Student: The target is an SgcJ/EcaC family oxidoreductase from Kineosporia: MEQTVETLSAVASRMGRAWNDGDAAGFFADFAEDGKLVEFEGTIGQGRQALVQAQTPLFETVLKGSRLVDSSVEFAEIVQPGVGIVHHRAVLLMAGETDPLPTRYLSQLYVLHWRDERWQIVALHNSRVLSFRSIAQLDALAG

The starting nanobody, numbered sequentially along its chain, is: EVQLVESGGGVVQPGGSLRLSCVASRIEVFYLSMAWYRQTPGNQRDWLATILRDGRTRYADSVKGRFTVSRDNAKNTVYLQMNSLRPEDTALYYCRDGYGVYWGQGTLVTVSS

In silico complex, binder last:
Amino acid sequence: MEQTVETLSAVASRMGRAWNDGDAAGFFADFAEDGKLVEFEGTIGQGRQALVQAQTPLFETVLKGSRLVDSSVEFAEIVQPGVGIVHHRAVLLMAGETDPLPTRYLSQLYVLHWRDERWQIVALHNSRVLSFRSIAQLDALAG
Amino acid sequence: EVQLVESGGGVVQPGGSLRLSCVASRIEVFYLSMAWYRQTPGNQRDWLATILRDGRTRYADSVKGRFTVSRDNAKNTVYLQMNSLRPEDTALYYCRDGYGVYWGQGTLVTVSS
């Protein structure tokens, strides 16, 4: 494995494929052992094994049959030797959906460290893209 | 498959209290956020309260200080403690998972003198 922008970008692609396979271990395979995930609700998960344990039952229930579509890496950059960042977009479709809800547009920032001859995710911020239209719809639901 | 079942609704006088329960099956409430909503006839469902995966809570302004959301992971149950109830709290109350996939059937709360 080489420390390149191409191998850095591939991390996001592997995660997307693992999601679509419902594979929690594969989804977190590139996390560092002490890696952190910040979810869209602001909660923080810590540790690759703990993240796998939490995700596995979700793939068996609420996320069963869900898919990430329209995946793209908006940028990938080695900001200094051994340190990379990736910005990734995708759209989440639940099982049976043909159109995403306005809150299902994902925006993800990865921070990665080169360790043991591979990129490892030390932090991933998983957020949602909201347009002004989506914000108005959410405000109407919240009352 | 996955079911959310609300209970604990009933008739109560203004100023009274009720505790609602939402029992989940085939999904563990520990792994995701859970929320309470209510609905009056002819209106959209209004968000009331959310309990996050890490136990932090959020409330709509209309119920803050009167309602408390909590959960008991061992019973796979989320609660809504409702105090200082008012006639405008009369509604059908629902729980929902944080991904917005499942709704319960609702439990009716009526606040009247």

Tutor: Every structure and effect on binding here is a computational prediction, not a measurement.

Student: After E28P, T57I and Y99F, does the binder attach better?

Tutor: Yes, it is predicted to, and this mutant becomes the incumbent. Binder Pro28 rests against target Pro57, where glutamate had no lasting contact. Phe99 keeps tyrosine's packing with target Val62, Leu63 and Met94 but loses a backbone hydrogen bond to Arg104, and binder position 57 stays off the interface. The new nonpolar contact may help, though no substitution can be credited alone.

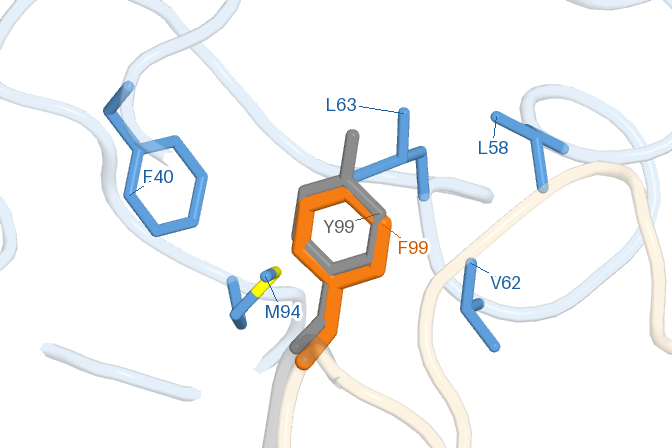
Y99F near target Val62, Leu63 and Met94, with the old side chain gray, the new one orange and target residues blue. In every panel, a dashed line is a polar contact in that particular model; the text counts only contacts that most of the models share.

Student: What happens to binding with R53H and R56Q?

Tutor: Predicted binding drops sharply. In the incumbent, Arg53 forms a salt bridge with target Glu39 and a hydrogen bond with Thr43, while binder Arg56 bonds to the backbone of target Gly42. The mutant has no reliable pose, but its shorter, largely uncharged side chains probably cannot replace those links.

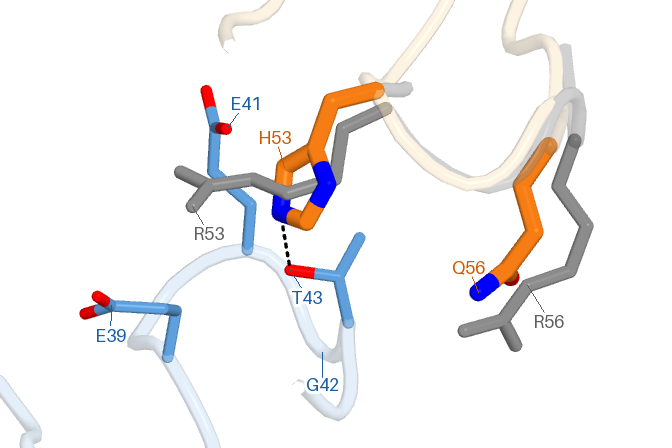
R53H and R56Q beside target Glu39, Glu41, Gly42 and Thr43.

Student: Would a mutant with S33Y and R56N lose grip?

Tutor: Yes, its modelled grip loosens. Binder position 33 trades a hydrogen bond to target Glu41 for packing against Phe40 and Glu41. The binder's bonds from position 56 to target Gly42 and from Arg53 to target Thr43 also go. These polar losses may outweigh the added packing and Phe99's recovered backbone bond to target Arg104.

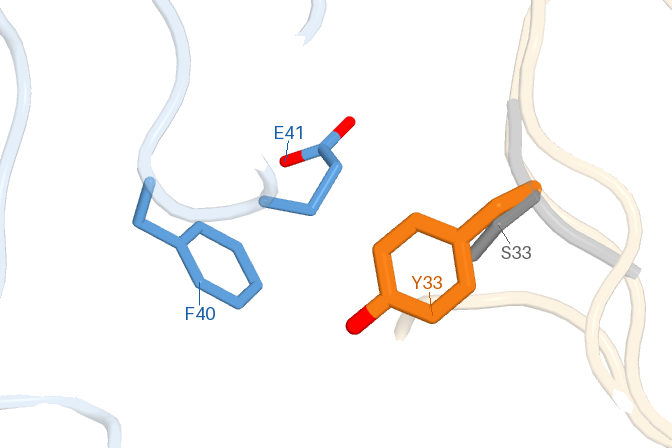
S33Y beside target Phe40 and Glu41.

Student: Does Y31N with D54Y outperform the incumbent?

Tutor: No, it is predicted to underperform. Binder Tyr31 lies against target Gln53, Ala54 and Pro57 and hydrogen-bonds to Gln53, whereas asparagine only bonds to the Ala54 backbone. Binder Tyr54 merely grazes target Thr43, where aspartate sat closely. The pose shifts, bringing binder Tyr37 and Trp47 to the target around Ala140, apparently without making up the loss.

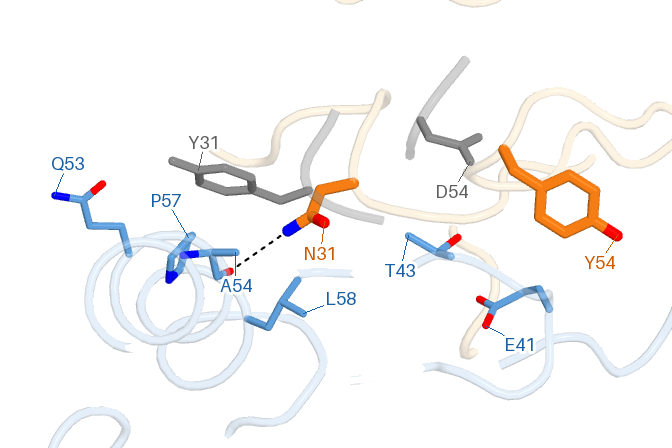
Y31N and D54Y with target Thr43, Gln53, Ala54 and Pro57.

Student: True or false: S33R with Y102N would cost some binding.

Tutor: True, and the computed loss is large, leaving no dependable pose. Arginine may be too bulky where binder Ser33 bonds to target Glu41, and asparagine lacks the ring that binder Tyr102 lays against target Val62. Either could be responsible.

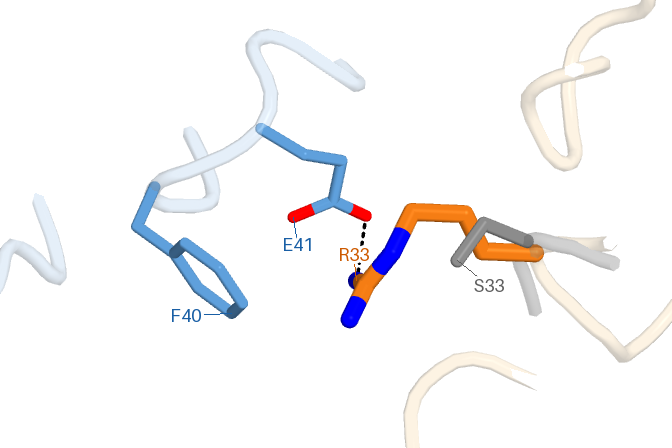
S33R next to target Phe40 and Glu41.

Student: What's the verdict on L52S?

Tutor: Unfavourable, with weaker predicted binding. Binder Leu52 covers target Glu41 and Thr43, while serine makes no steady contact. Even polar residues offer carbon atoms to pack against, and serine is probably too short to reach them.

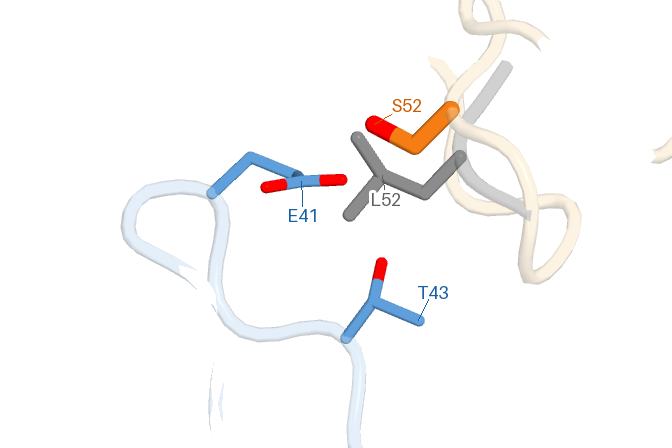
L52S with target Glu41 and Thr43.

Student: Does the binder attach better after D97M and V101I?

Tutor: No, it is expected to attach far less well. The incumbent's Val101 sits against target Val62, which binder Asp97 only brushes. Larger side chains might crowd this spot or reshape the binder's CDR3 loop, but there is no trustworthy pose to check.

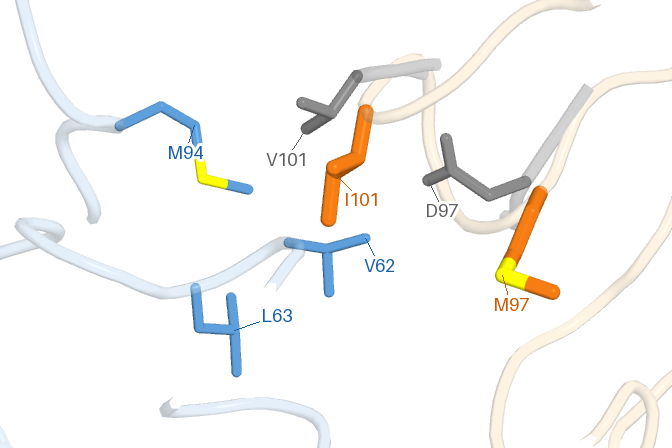
V101I and D97M laid onto the incumbent's pose, near target Val62, Leu63 and Met94.

Student: If S33M and R56V go in, what happens to binding?

Tutor: It falls steeply in the prediction, with no clear pose. Neither new side chain can supply the hydrogen bond it replaces, from binder Ser33 to target Glu41 or from binder Arg56 to target Gly42. That suggests this stretch wants donors, although the two effects are not separated.

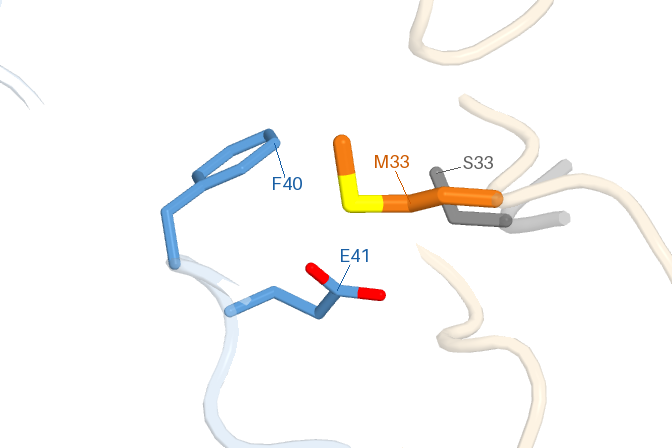
S33M near target Phe40 and Glu41.

Student: Would Y102G loosen the binder's grip?

Tutor: Yes, the predicted grip loosens greatly. Glycine removes the ring that meets target Val62, and the pose shifts. Binder Leu32 and Val101 also leave that valine, and new contacts from binder Val2 and Ser33 do not compensate. Tyr102 seems to help seat its neighbours on this hydrophobic patch.

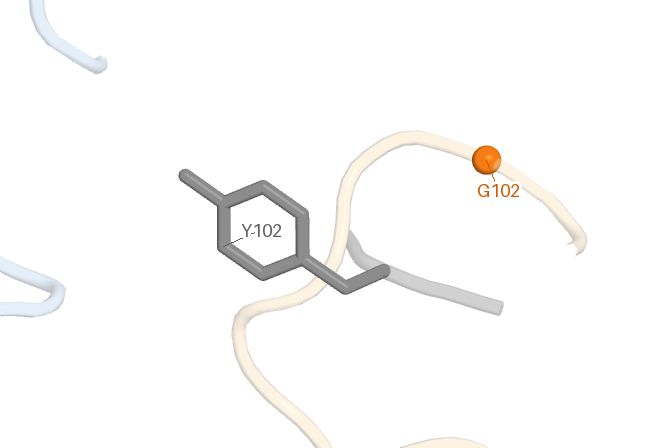
Y102G with the old binder laid onto the new pose and no target residue close enough to draw.

Student: Does the mutant with L32T, D97N and F99T beat the incumbent?

Tutor: No, its computed binding is far weaker and its placement uncertain. In the incumbent, Leu32 meets target Val62, Asp97 skims it, and Phe99 covers target Val62, Leu63 and Met94. Small, polar threonines would probably bury this surface poorly, though D97N may contribute too.

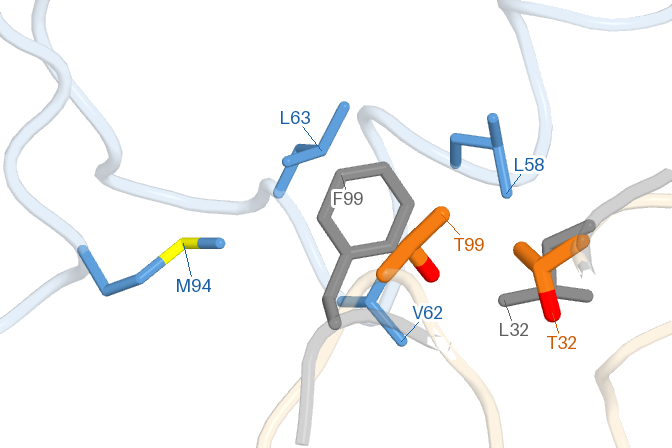
F99T and L32T laid onto the incumbent's pose, with target Leu58, Val62, Leu63 and Met94.

Student: True or false: Y31F would sacrifice some binding.

Tutor: True, the model has it losing binding. The ring still lies on target Ala54 and Pro57, and binder Ile27 gains contact with target Val62, but the hydrogen bond and packing with target Gln53 disappear. Only a hydroxyl is removed, so that group appears useful here.

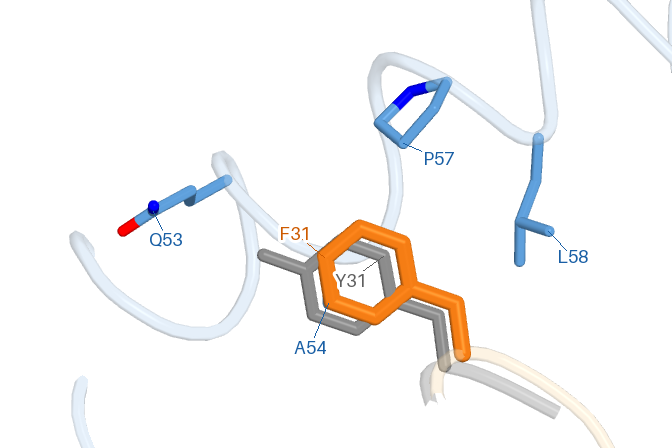
Y31F beside target Gln53, Ala54 and Pro57.

Student: What's the verdict on F99V?

Tutor: Strongly unfavourable for predicted binding, and no convincing pose emerges. Valine is still hydrophobic, so greasiness alone seems insufficient. Spanning target Val62, Leu63 and Met94 probably takes the reach and breadth of an aromatic ring.

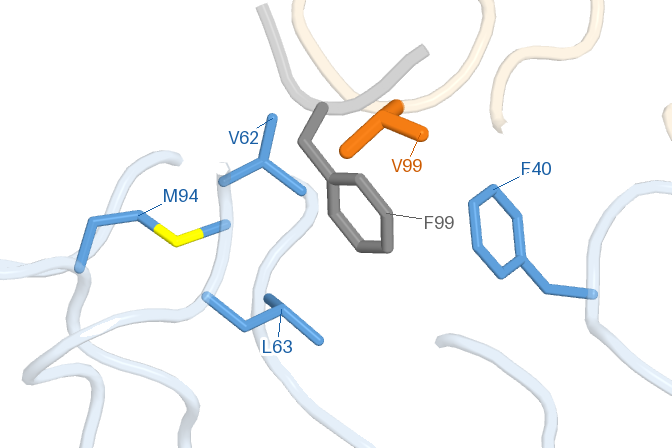
F99V with target Phe40, Val62, Leu63 and Met94.

Student: After Y102T, is attachment any better?

Tutor: No, it is predicted to be much worse, without a reliable pose. Threonine keeps a hydroxyl but, like glycine, lacks the ring. Both results point to binder Tyr102's broad contact with target Val62 as what matters.

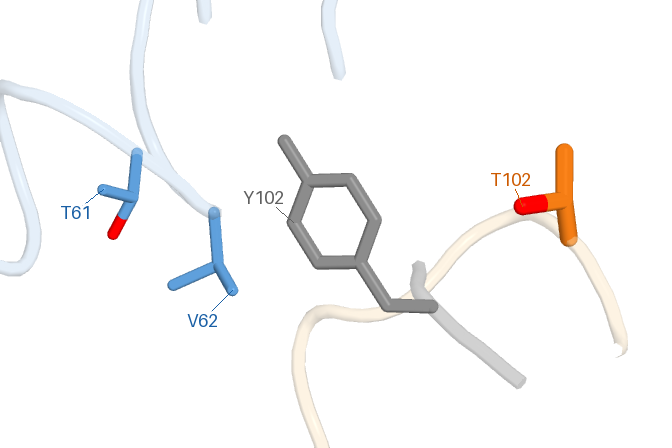
Y102T laid onto the incumbent's pose, beside target Thr61 and Val62.

Student: What do P28L and Y31F together do to binding?

Tutor: Modelled binding decreases, and the binder docks differently. Its residue 28 moves from target Pro57 to Val62 and Met94, while its residue 31 leaves target Gln53, Ala54 and Pro57 for Leu92. Both thus abandon the target helix. Y31F is already unfavourable alone, so leucine's share is unclear.

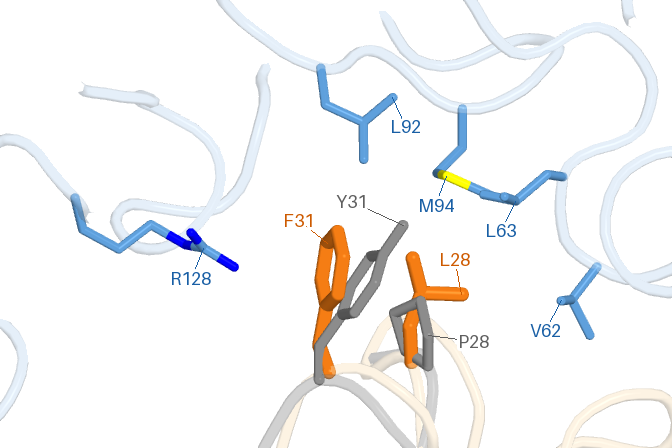
Y31F and P28L near target Val62, Leu92 and Met94, with the old binder laid onto the new pose.

Student: Would a mutant with F99Y and G100E lose grip?

Tutor: No, its predicted grip tightens, and it becomes the incumbent. Binder Tyr99 keeps the hydrophobic packing and regains the backbone bond to target Arg104. Where glycine had no lasting contact, binder Glu100 leans on target Leu101, hydrogen-bonds to Thr103 and makes a backbone bond to Arg104. Binder Val101 also reaches target Met94.

This wider CDR3 footprint seems to outweigh the contacts that binder Ile27, Leu32 and Arg53 lose with target Thr61, Val62 and Thr43, respectively. Neither substitution is isolated, so the credit stays with the pair.

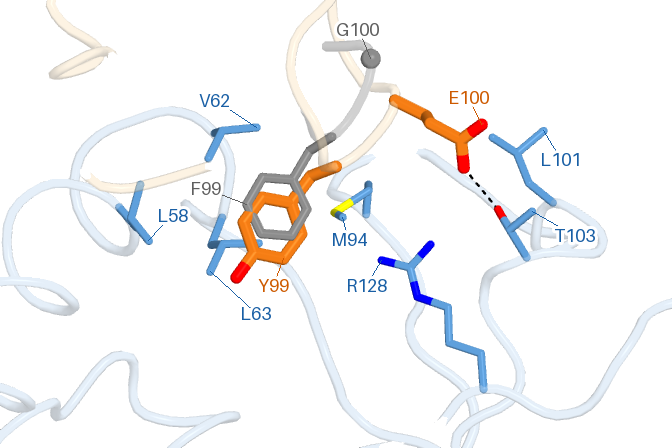
F99Y and G100E with target Val62, Leu63, Met94, Leu101 and Thr103.

Student: Does P28I outperform this incumbent?

Tutor: No, it falls far short in predicted binding. Binder Pro28 nestles against target Pro57, which isoleucine hardly reaches. Proline's compact ring may fit better, or its rigid backbone may shape CDR1. The one weakened contact does not fully explain so large a drop.

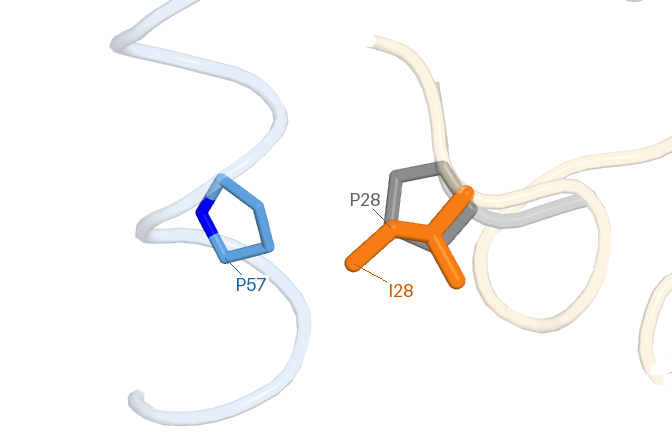
P28I beside target Pro57.

Student: True or false: F30K would cost the binder some binding.

Tutor: False; it is computed to gain binding and becomes the incumbent. Neither phenylalanine nor lysine touches the target steadily from this CDR1 position, so the contacts do not explain the gain.

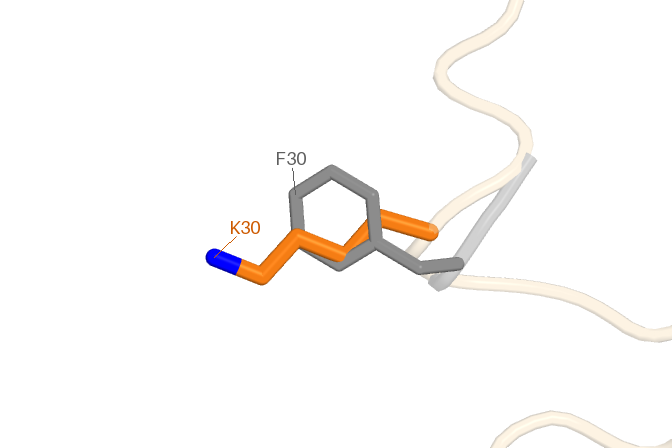
F30K, with no target residue near enough to draw.

Student: Which design is best overall?

Tutor: That last incumbent, carrying E28P, F30K, T57I and G100E, with position 99 back to tyrosine. It has a confidently modelled interface and is predicted to bind far better than the starting nanobody: EVQLVESGGGVVQPGGSLRLSCVASRIPVKYLSMAWYRQTPGNQRDWLATILRDGRIRYADSVKGRFTVSRDNAKNTVYLQMNSLRPEDTALYYCRDGYEVYWGQGTLVTVSS

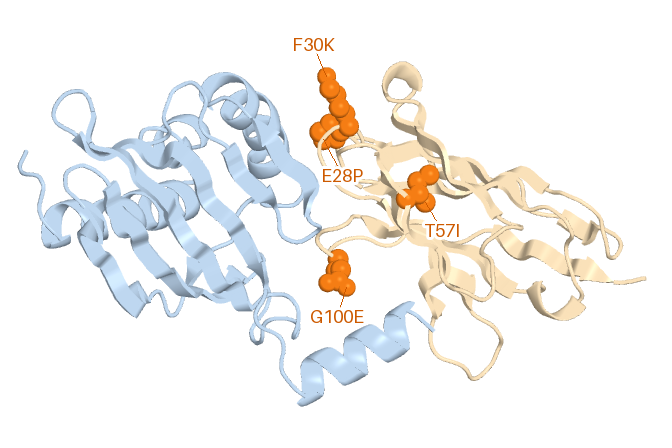
The whole final complex, with the target pale blue, the binder pale orange and side chains that differ from the start as orange spheres.

Student: What does this target want from a binder?

Tutor: The predictions favor aromatic rings at binder positions 99 and 102, with Val101 alongside, covering the hydrophobic patch of target Val62, Leu63 and Met94. Binder Glu100, paired with Tyr99, extends the interface to target Leu101, Thr103 and Arg104. Against the target helix bearing Ala54 and Pro57, they favor binder Pro28 and Tyr31, hydroxyl included.

Along the target's acidic stretch from Glu39 to Thr43, they favor the binder's small donor Ser33, Leu52 for packing, Arg53 for salt bridges and Arg56 for a bond to the target backbone, though only Leu52 is tested alone. Binder Lys30 is preferred for reasons unknown. They weigh against shrinking the binder's interface aromatics, swapping Pro28 for a branched side chain, and combinations that enlarge residue 33, replace Asp97 or remove those arginines.